# Substitutions in a nanobody modelled against a Pandoraea DUF1508 protein

An asparagine in a loop of the target, a DUF1508 domain-containing protein from Pandoraea, lay at the heart of a hydrogen-bond network with the backbone of a nanobody's CDR1. All structures and substitution effects described here were computed, and none was measured.

Target sequence: MSGTFELRRAANGDFTFRLVSSQGQIIVSSANYKARASARNGIASVRKNALESGRYERRISTAGRHYFILKARNGEPIAQSPMLASDQDVQAAIDLLKQTVTEADVADVSL

Starting nanobody: EVQLVESGGGLVRAGGSLRLSCAASLRTSGIFINTMGWFRQDPGKEREFVAAIEWIDGSTSYPDSVKGRFTISKDNARNAVYLQMNNLKPEDTAVYYCAVTAVTARTLSETYYWGQGTQVTVSS

The predicted pose of the binder on its target:
Amino acid sequence: MSGTFELRRAANGDFTFRLVSSQGQIIVSSANYKARASARNGIASVRKNALESGRYERRISTAGRHYFILKARNGEPIAQSPMLASDQDVQAAIDLLKQTVTEADVADVSL
Amino acid sequence: EVQLVESGGGLVRAGGSLRLSCAASLRTSGIFINTMGWFRQDPGKEREFVAAIEWIDGSTSYPDSVKGRFTISKDNARNAVYLQMNNLKPEDTAVYYCAVTAVTARTLSETYYWGQGTQVTVSS
Repeated sequence: MSGTFELRRAANGDFTFRLVSSQGQIIVSSANYKARASARNGIASVRKNALESGRYERRISTAGRHYFILKARNGEPIAQSPMLASDQDVQAAIDLLKQTVTEADVADVSL
Repeated sequence: EVQLVESGGGLVRAGGSLRLSCAASLRTSGIFINTMGWFRQDPGKEREFVAAIEWIDGSTSYPDSVKGRFTISKDNARNAVYLQMNNLKPEDTAVYYCAVTAVTARTLSETYYWGQGTQVTVSS
């Protein structure tokens, strides 16, 4: 069973994507994009960078929750995990992303 | 980068209800919204936390002073949050500010963005 990159269009016309596991868990979400092609490039960037261990940055939110950011080679953030309870949960989310990203299909639900 | 527009404030009698709305306008690309929520402030006092919702998983937080009376909800498609305020009391009178935390490519760190505020007045 594989996850899905869901590409969506907001009411304001911006595009976002998220990677959802086969169990319905949101693994990572994108920033906003102003063009569909940019969002699709972001999906390709996630597939490429998620397999590189040096592209993950672990963070603590202002509310004290744990999360990670996936970065491109140039250091720009490309995807972000949900807020998680612990560093162990962050590691589990990273592992799930790596396991899911290669075979995940793209579902463009913005059409 | 992030512009917030609040609405829904006004005058209401004690025991009444109001619903506040806040929409985030994302003026550039590359913005990751982390948390949206509400703070309130009386003149000359510090801002007080009122409610927050985590943008991805929908977890909510409230202080004891509003628990059971206030409910925050979100609409991810519209980048909007709503605050339903029930059983309002005179001590709920304040300017209510929408707040967003976000990470952007420009700042690379989590940053607060604030709305202009909307007045809520609860009369006896």

Residues were numbered sequentially along each chain, without an antibody scheme. That asparagine was target Asn32, and beside it binder Phe32 lay across target Ser30, Ala31 and Pro77 to Gln80. CDR2 reached target Pro82 and Met83, while CDR3 met Arg59, Ser61, Thr62 and Pro77. Each mutant was made from, and compared with, the running best, initially the starting nanobody.

## p.Thr28Gly

With p.Thr28Gly, predicted binding was essentially unchanged. This CDR1 residue hydrogen-bonded to target Asn32 through its backbone, and glycine did the same, suggesting that the threonine side chain contributed little. The starting design remained the running best.

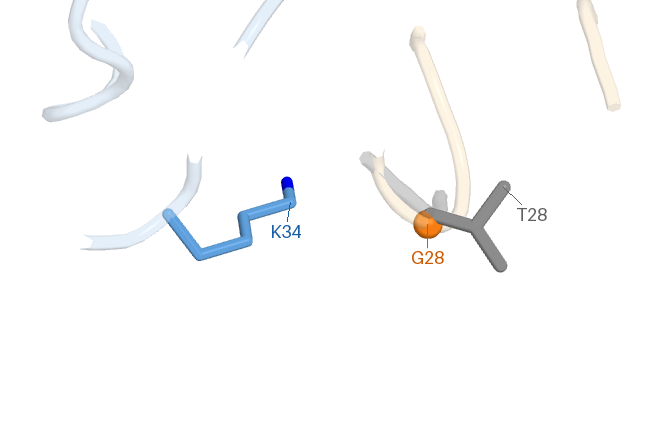
The p.Thr28Gly site near target Lys34, with the old side chain gray, the new residue orange and target residues blue. Here and below, any dashes link polar atoms that lie close in one sampled model; the discussion ignores those that don't recur across predictions.

## p.Gly30Thr/p.Ile56Asp

The mutant p.Gly30Thr/p.Ile56Asp was far less likely to bind, by the model, and had no reliable pose. Binder Gly30 had made backbone hydrogen bonds to target Asn32, and Ile56 in CDR2 had rested against target Ile26, Ser29 and Pro82. Crowding CDR1 or placing a charge on that largely nonpolar patch could each have been responsible.

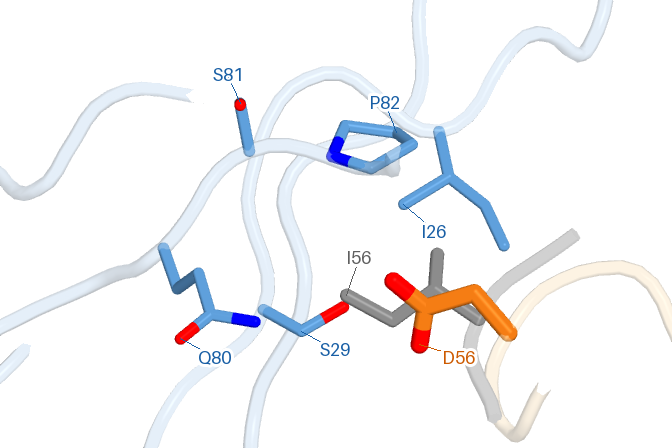
The p.Ile56Asp site with target Ile26, Ser29 and Pro82.

## p.Leu26Gly/p.Phe32Glu/p.Ile56Pro

Combining p.Leu26Gly/p.Phe32Glu/p.Ile56Pro was predicted to diminish binding sharply, leaving the placement uncertain. Binder Leu26 had lain against target Asn32, Phe32 across the middle of the site, and Ile56 against target Pro82. Removing so much hydrophobic packing was a plausible cause, though no substitution could be singled out.

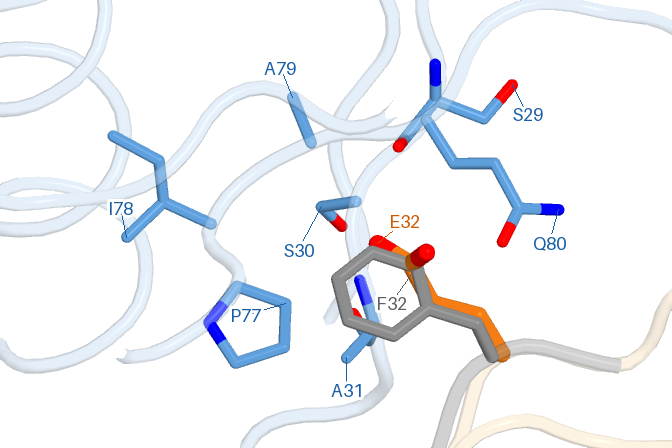
The p.Phe32Glu site, with the mutant laid onto the earlier pose, near target Ser30, Ala31 and Pro77 to Gln80.

## p.Leu26Met/p.Ser29Ile/p.Gly30Asn

The CDR1 mutant p.Leu26Met/p.Ser29Ile/p.Gly30Asn was expected to be a much weaker binder and found no convincing pose. Methionine was a mild replacement for leucine, and binder Ser29 had only grazed target Asn32 to Lys34. Suspicion therefore fell on losing Gly30, whose backbone engaged target Asn32, although it was not tested separately here.

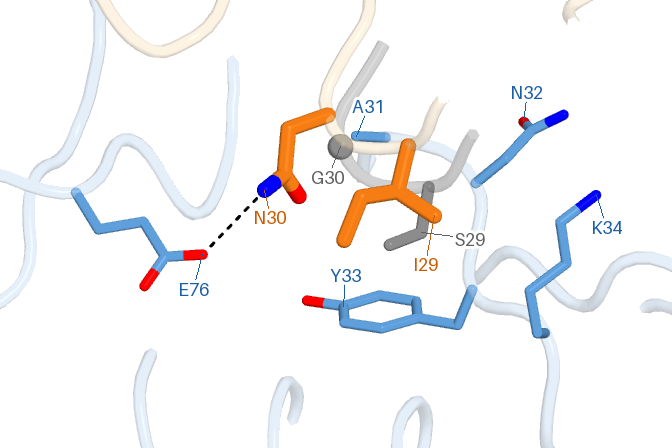
The p.Gly30Asn/p.Ser29Ile sites beside target Ala31 to Lys34.

## p.Arg27Pro/p.Gly30Ala

For p.Arg27Pro/p.Gly30Ala, predicted binding was greatly reduced, and the complex could not be modelled with confidence. Binder Arg27 had made only marginal contact with target Lys34. Proline might have distorted CDR1, or even a methyl group at position 30 might have disturbed the backbone pairing with target Asn32.

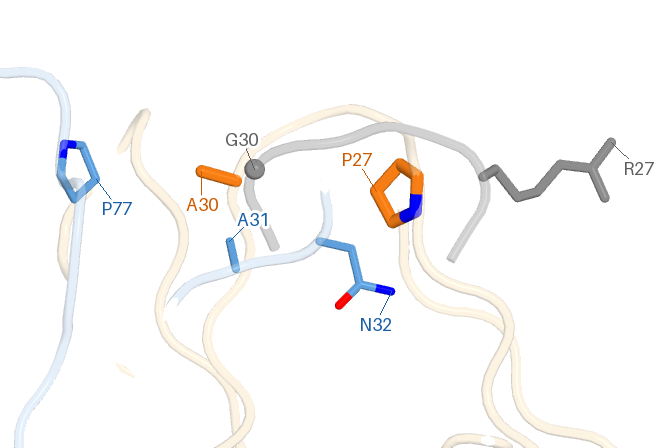
The p.Gly30Ala/p.Arg27Pro sites with target Ala31, Asn32 and Pro77.

## p.Leu26Thr/p.Gly30Arg/p.Phe32Tyr

The set p.Leu26Thr/p.Gly30Arg/p.Phe32Tyr was computed to be highly unfavorable, with no dependable pose. It shortened the side chain against target Asn32, replaced the glycine with a long cation and added a hydroxyl to the central ring. Like the other mutants that had lost the pose, it was not carried forward.

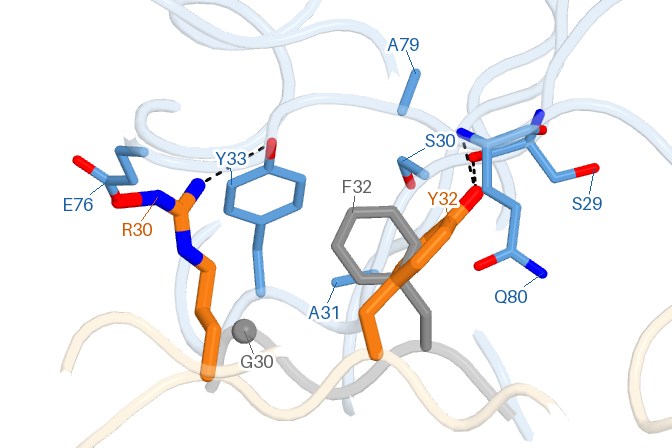
The p.Phe32Tyr/p.Gly30Arg sites with target Ser30, Ala31, Glu76 and Gln80.

## p.Thr28Ala/p.Thr35Phe/p.Ala105Leu

With p.Thr28Ala/p.Thr35Phe/p.Ala105Leu, predicted binding was improved, and this mutant became the running best. Binder Ala28 kept the backbone bond to target Asn32. Phe35 reached target Ala63 and Met83, where threonine had made no lasting contact. In CDR3, Leu105 settled against target Glu76 and Pro77, whereas alanine had only brushed the proline. The larger hydrophobic side chains probably filled unused space, but their contributions were not separated.

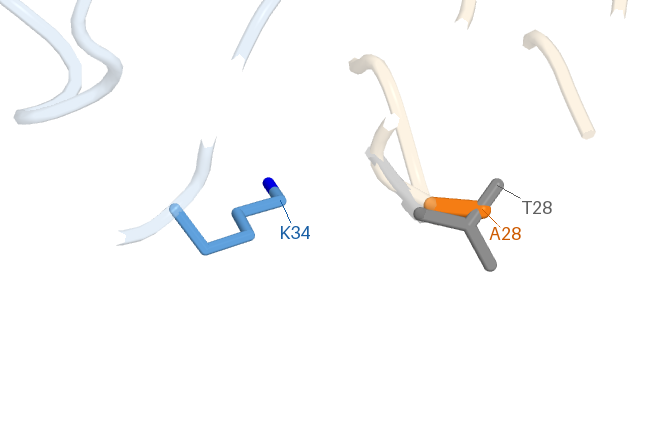
The p.Thr28Ala site near target Lys34.

## p.Gly30Pro

Alone, p.Gly30Pro was predicted to diminish binding severely and was discarded. The glycine's backbone bonds to target Asn32 gave way to an uncertain pose. Proline lacks an amide hydrogen and restricts the backbone, but every mutant replacing Gly30 had fared similarly, suggesting a need for glycine's small size or conformational freedom.

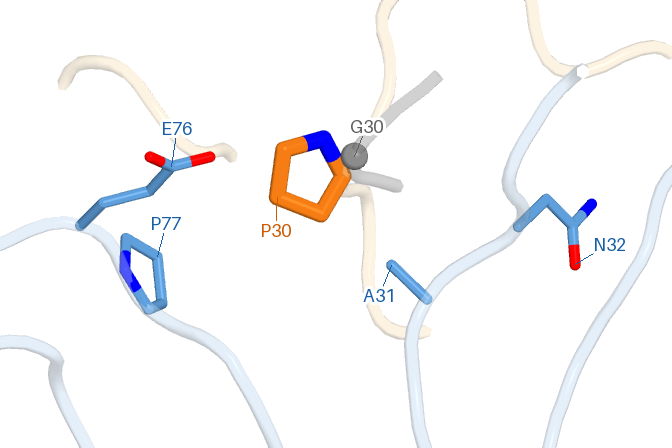
The p.Gly30Pro site with target Ala31, Asn32, Glu76 and Pro77.

## p.Tyr112Asp

The CDR3 substitution p.Tyr112Asp made the nanobody much less likely to bind, by the model, and was dropped. The tyrosine had leaned on target Thr62, whereas aspartate made no persistent contact. That small loss did not fully explain so large an effect, and the ring may also have supported the shape of CDR3.

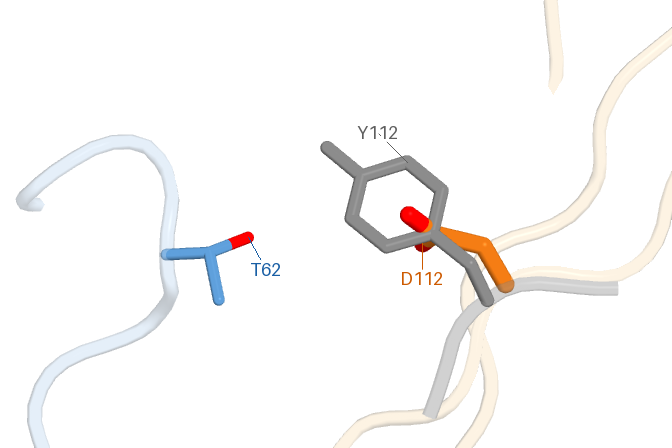
The p.Tyr112Asp site beside target Thr62.

## p.Phe32Leu/p.Asp57Ser

Predicted binding was about the same with p.Phe32Leu/p.Asp57Ser, so the running best stood. Binder Leu32 kept target Ala31, Ala79 and Gln80, lost Ser30, Pro77 and Ile78, and gained Ile69. Binder Asp57, salt-bridged to target Arg65 at the start, by now only skimmed Met83, and serine made no steady contact. New packing of binder Ile56 on target Gln80 and binder Val103 on target Ile69 may have compensated for the smaller side chains.

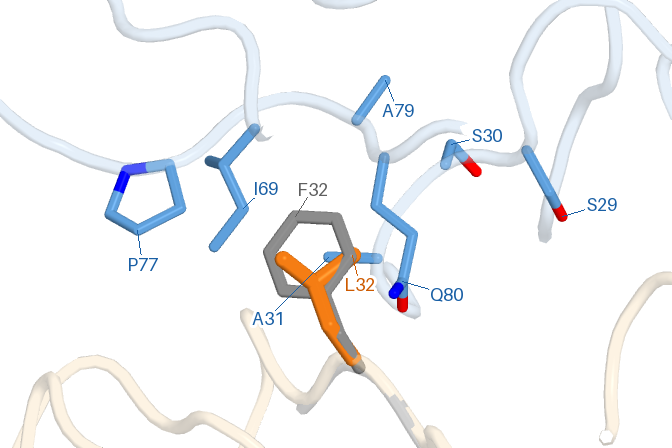
The p.Phe32Leu site with target Ala31, Ile69, Ala79 and Gln80.

## p.Phe32Tyr/p.Phe35Arg/p.Leu108Pro

The mutant p.Phe32Tyr/p.Phe35Arg/p.Leu108Pro was expected to be a weaker binder and was set aside. Binder Tyr32 preserved the ring's packing and added hydrogen bonds to the target backbone from Pro77 to Ala79. However, Arg35 kept target Ala63 but lost Met83, and Pro108 kept the backbone bond to target Arg59 but lost Pro77. The missing nonpolar contacts may have outweighed the added bonds.

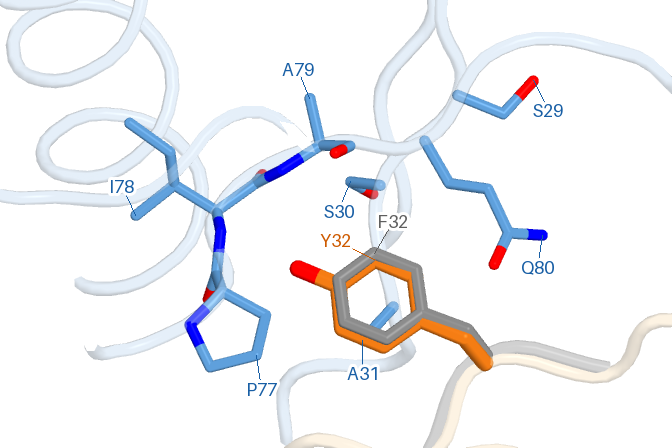
The p.Phe32Tyr site with target Ser30, Ala31 and Pro77 to Gln80.

## p.Val103Trp

In CDR3, p.Val103Trp was predicted to boost binding and entered the running best. Valine had scarcely reached target Arg59, Tyr67, Ile69 and Gln80. Tryptophan packed against Arg59, Ile69, Pro77 and Gln80 and hydrogen-bonded to Gln80, so its broad ring and polar nitrogen appeared to suit this mixed surface. Binder Ile33 and Ile56 also gained contacts with target Gln80, and binder Asp57 with target Pro82.

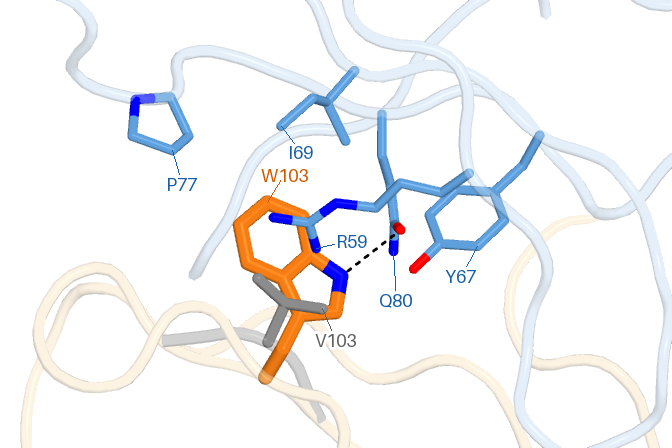
The p.Val103Trp site with target Arg59, Tyr67, Ile69, Pro77 and Gln80.

## p.Ile33Val/p.Asn34Pro/p.Leu108Phe

Together, p.Ile33Val/p.Asn34Pro/p.Leu108Phe were computed to be strongly unfavorable, gave no trustworthy pose and were rejected. Binder Asn34 had hydrogen-bonded to target Tyr67 and Gln80 and touched Met83. Proline could not supply those side-chain bonds and might have displaced the adjacent backbone bond from residue 33 to Gln80. Crowding of target Pro77 by binder Phe108 was also possible.

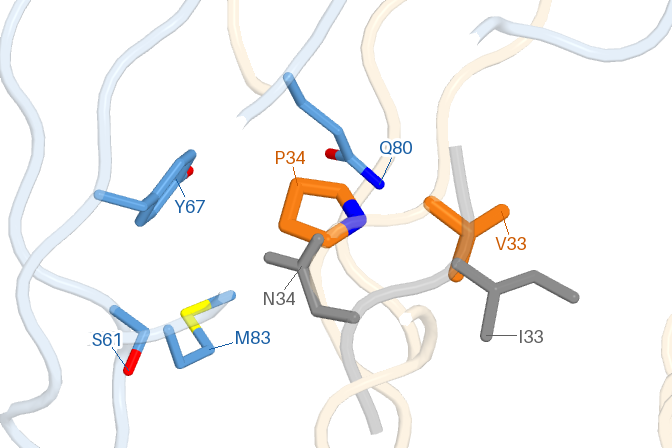
The p.Asn34Pro/p.Ile33Val sites with target Tyr67, Gln80 and Met83.

## p.Leu105Arg

The substitution p.Leu105Arg left predicted binding roughly unchanged, and leucine was retained. Arginine kept the packing on target Pro77, formed a salt bridge with Glu76, and hydrogen-bonded to Tyr33 and the Pro77 backbone. Meanwhile binder Asp57 lost target Pro82. The cost of stripping water from charged groups may have offset the new polar contacts.

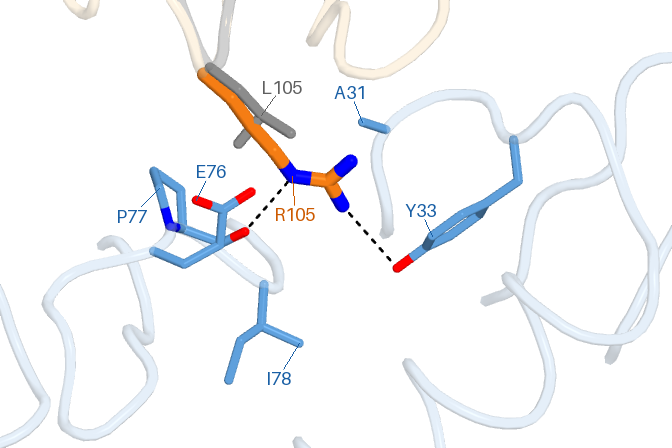
The p.Leu105Arg site with target Tyr33, Glu76 and Pro77.

## p.Ile33Phe/p.Ser109Lys

The mutant p.Ile33Phe/p.Ser109Lys was more likely to bind, by the model, and became the running best. Binder residue 33 still met target Gln80 only through its backbone, and neither serine nor lysine at 109 steadily touched the target. Binder Phe35 gained target Arg65, while binder Phe32 lost target Pro77. These contacts did not clearly explain the gain, which may have reflected a shift in loop shape.

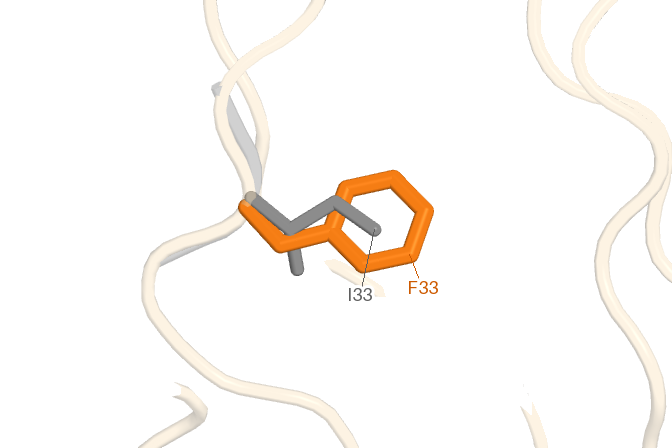
The p.Ile33Phe site, with no target residue close enough to be drawn.

## p.Asp57Gln

With p.Asp57Gln in CDR2, predicted binding was reduced substantially, and the mutant was not kept. Aspartate had rested on target Pro82, whereas glutamine, in a different pose, contacted target Ala31 and hydrogen-bonded to Glu76 and the Pro77 backbone. Because serine had been tolerated in an earlier double mutant, side-chain length might have mattered more than charge.

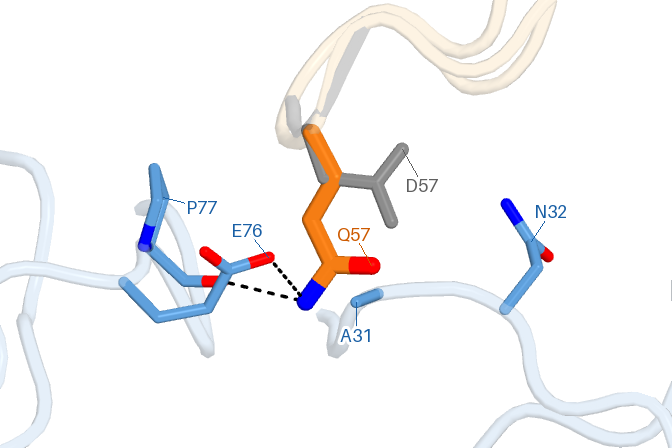
The p.Asp57Gln site, with the old binder laid onto the new pose, near target Ala31, Asn32, Glu76 and Pro77.

## p.Trp103Val

The reversion p.Trp103Val was expected to give a far weaker binder, so tryptophan stayed. Valine made only glancing contact with target Arg59, Tyr67 and Ile69 and lost the hydrogen bond to Gln80. Binder Phe33 and Ile56 also let go of Gln80, although binder Phe32 regained target Pro77. Tryptophan thus seemed both to fill this surface and to organize the contacts around Gln80.

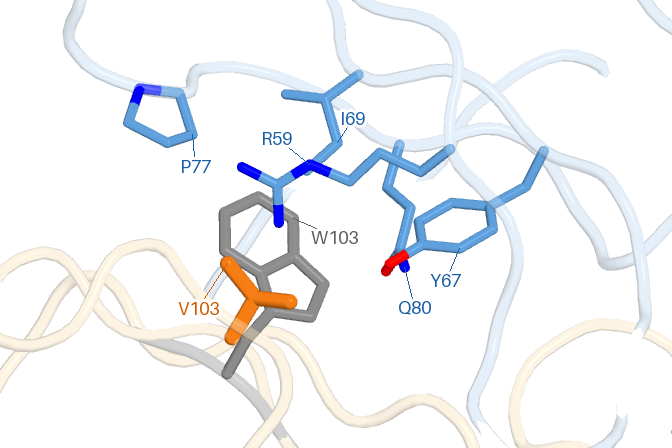
The p.Trp103Val site with target Arg59, Tyr67, Ile69, Pro77 and Gln80.

## The overall best design and the target's preferences

The overall best carried p.Thr28Ala/p.Ile33Phe/p.Thr35Phe/p.Val103Trp/p.Ala105Leu/p.Ser109Lys. Its interface was modelled with confidence, and its predicted binding was greatly improved over the start.

Final nanobody: EVQLVESGGGLVRAGGSLRLSCAASLRASGIFFNFMGWFRQDPGKEREFVAAIEWIDGSTSYPDSVKGRFTISKDNARNAVYLQMNNLKPEDTAVYYCAVTAWTLRTLKETYYWGQGTQVTVSS

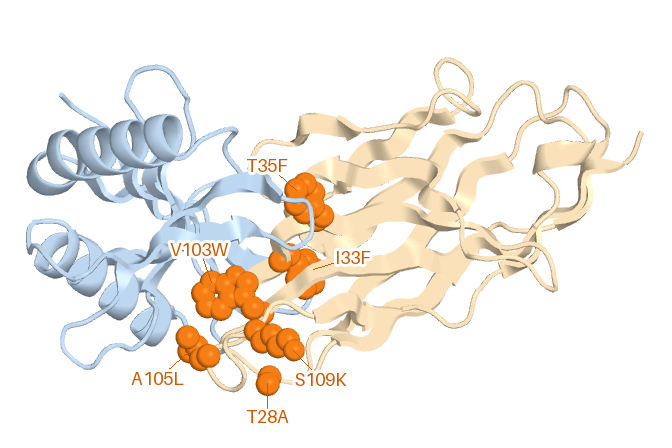
The whole final complex, with the target pale blue, the binder pale orange and side chains that differ from the start as orange spheres.

The predictions favored a CDR1 whose backbone paired with target Asn32, with glycine at binder position 30 and little demand on the side chain at 28. Around target Gln80, they favored tryptophan at 103, the hydrogen-bonding Asn34 and a hydrophobic residue at 32. Tyr112 near target Thr62 was also preferred over aspartate. Evidence from combined substitutions supported nonpolar side chains at 35 against target Ala63 and Met83, at 56 against Ile26 and Pro82, and at 108 against Pro77. Position 105 accepted leucine or arginine, and Phe33 and Lys109 were favored as a pair.

The predictions argued against replacing Gly30, shrinking Trp103 to valine or placing glutamine at 57. Less directly, they disfavored prolines in CDR1 and charges on the nonpolar patches. Extra hydrogen bonds or a salt bridge did not by themselves ensure better predicted binding, and the model tended to reward filling empty space while preserving the backbone pairing.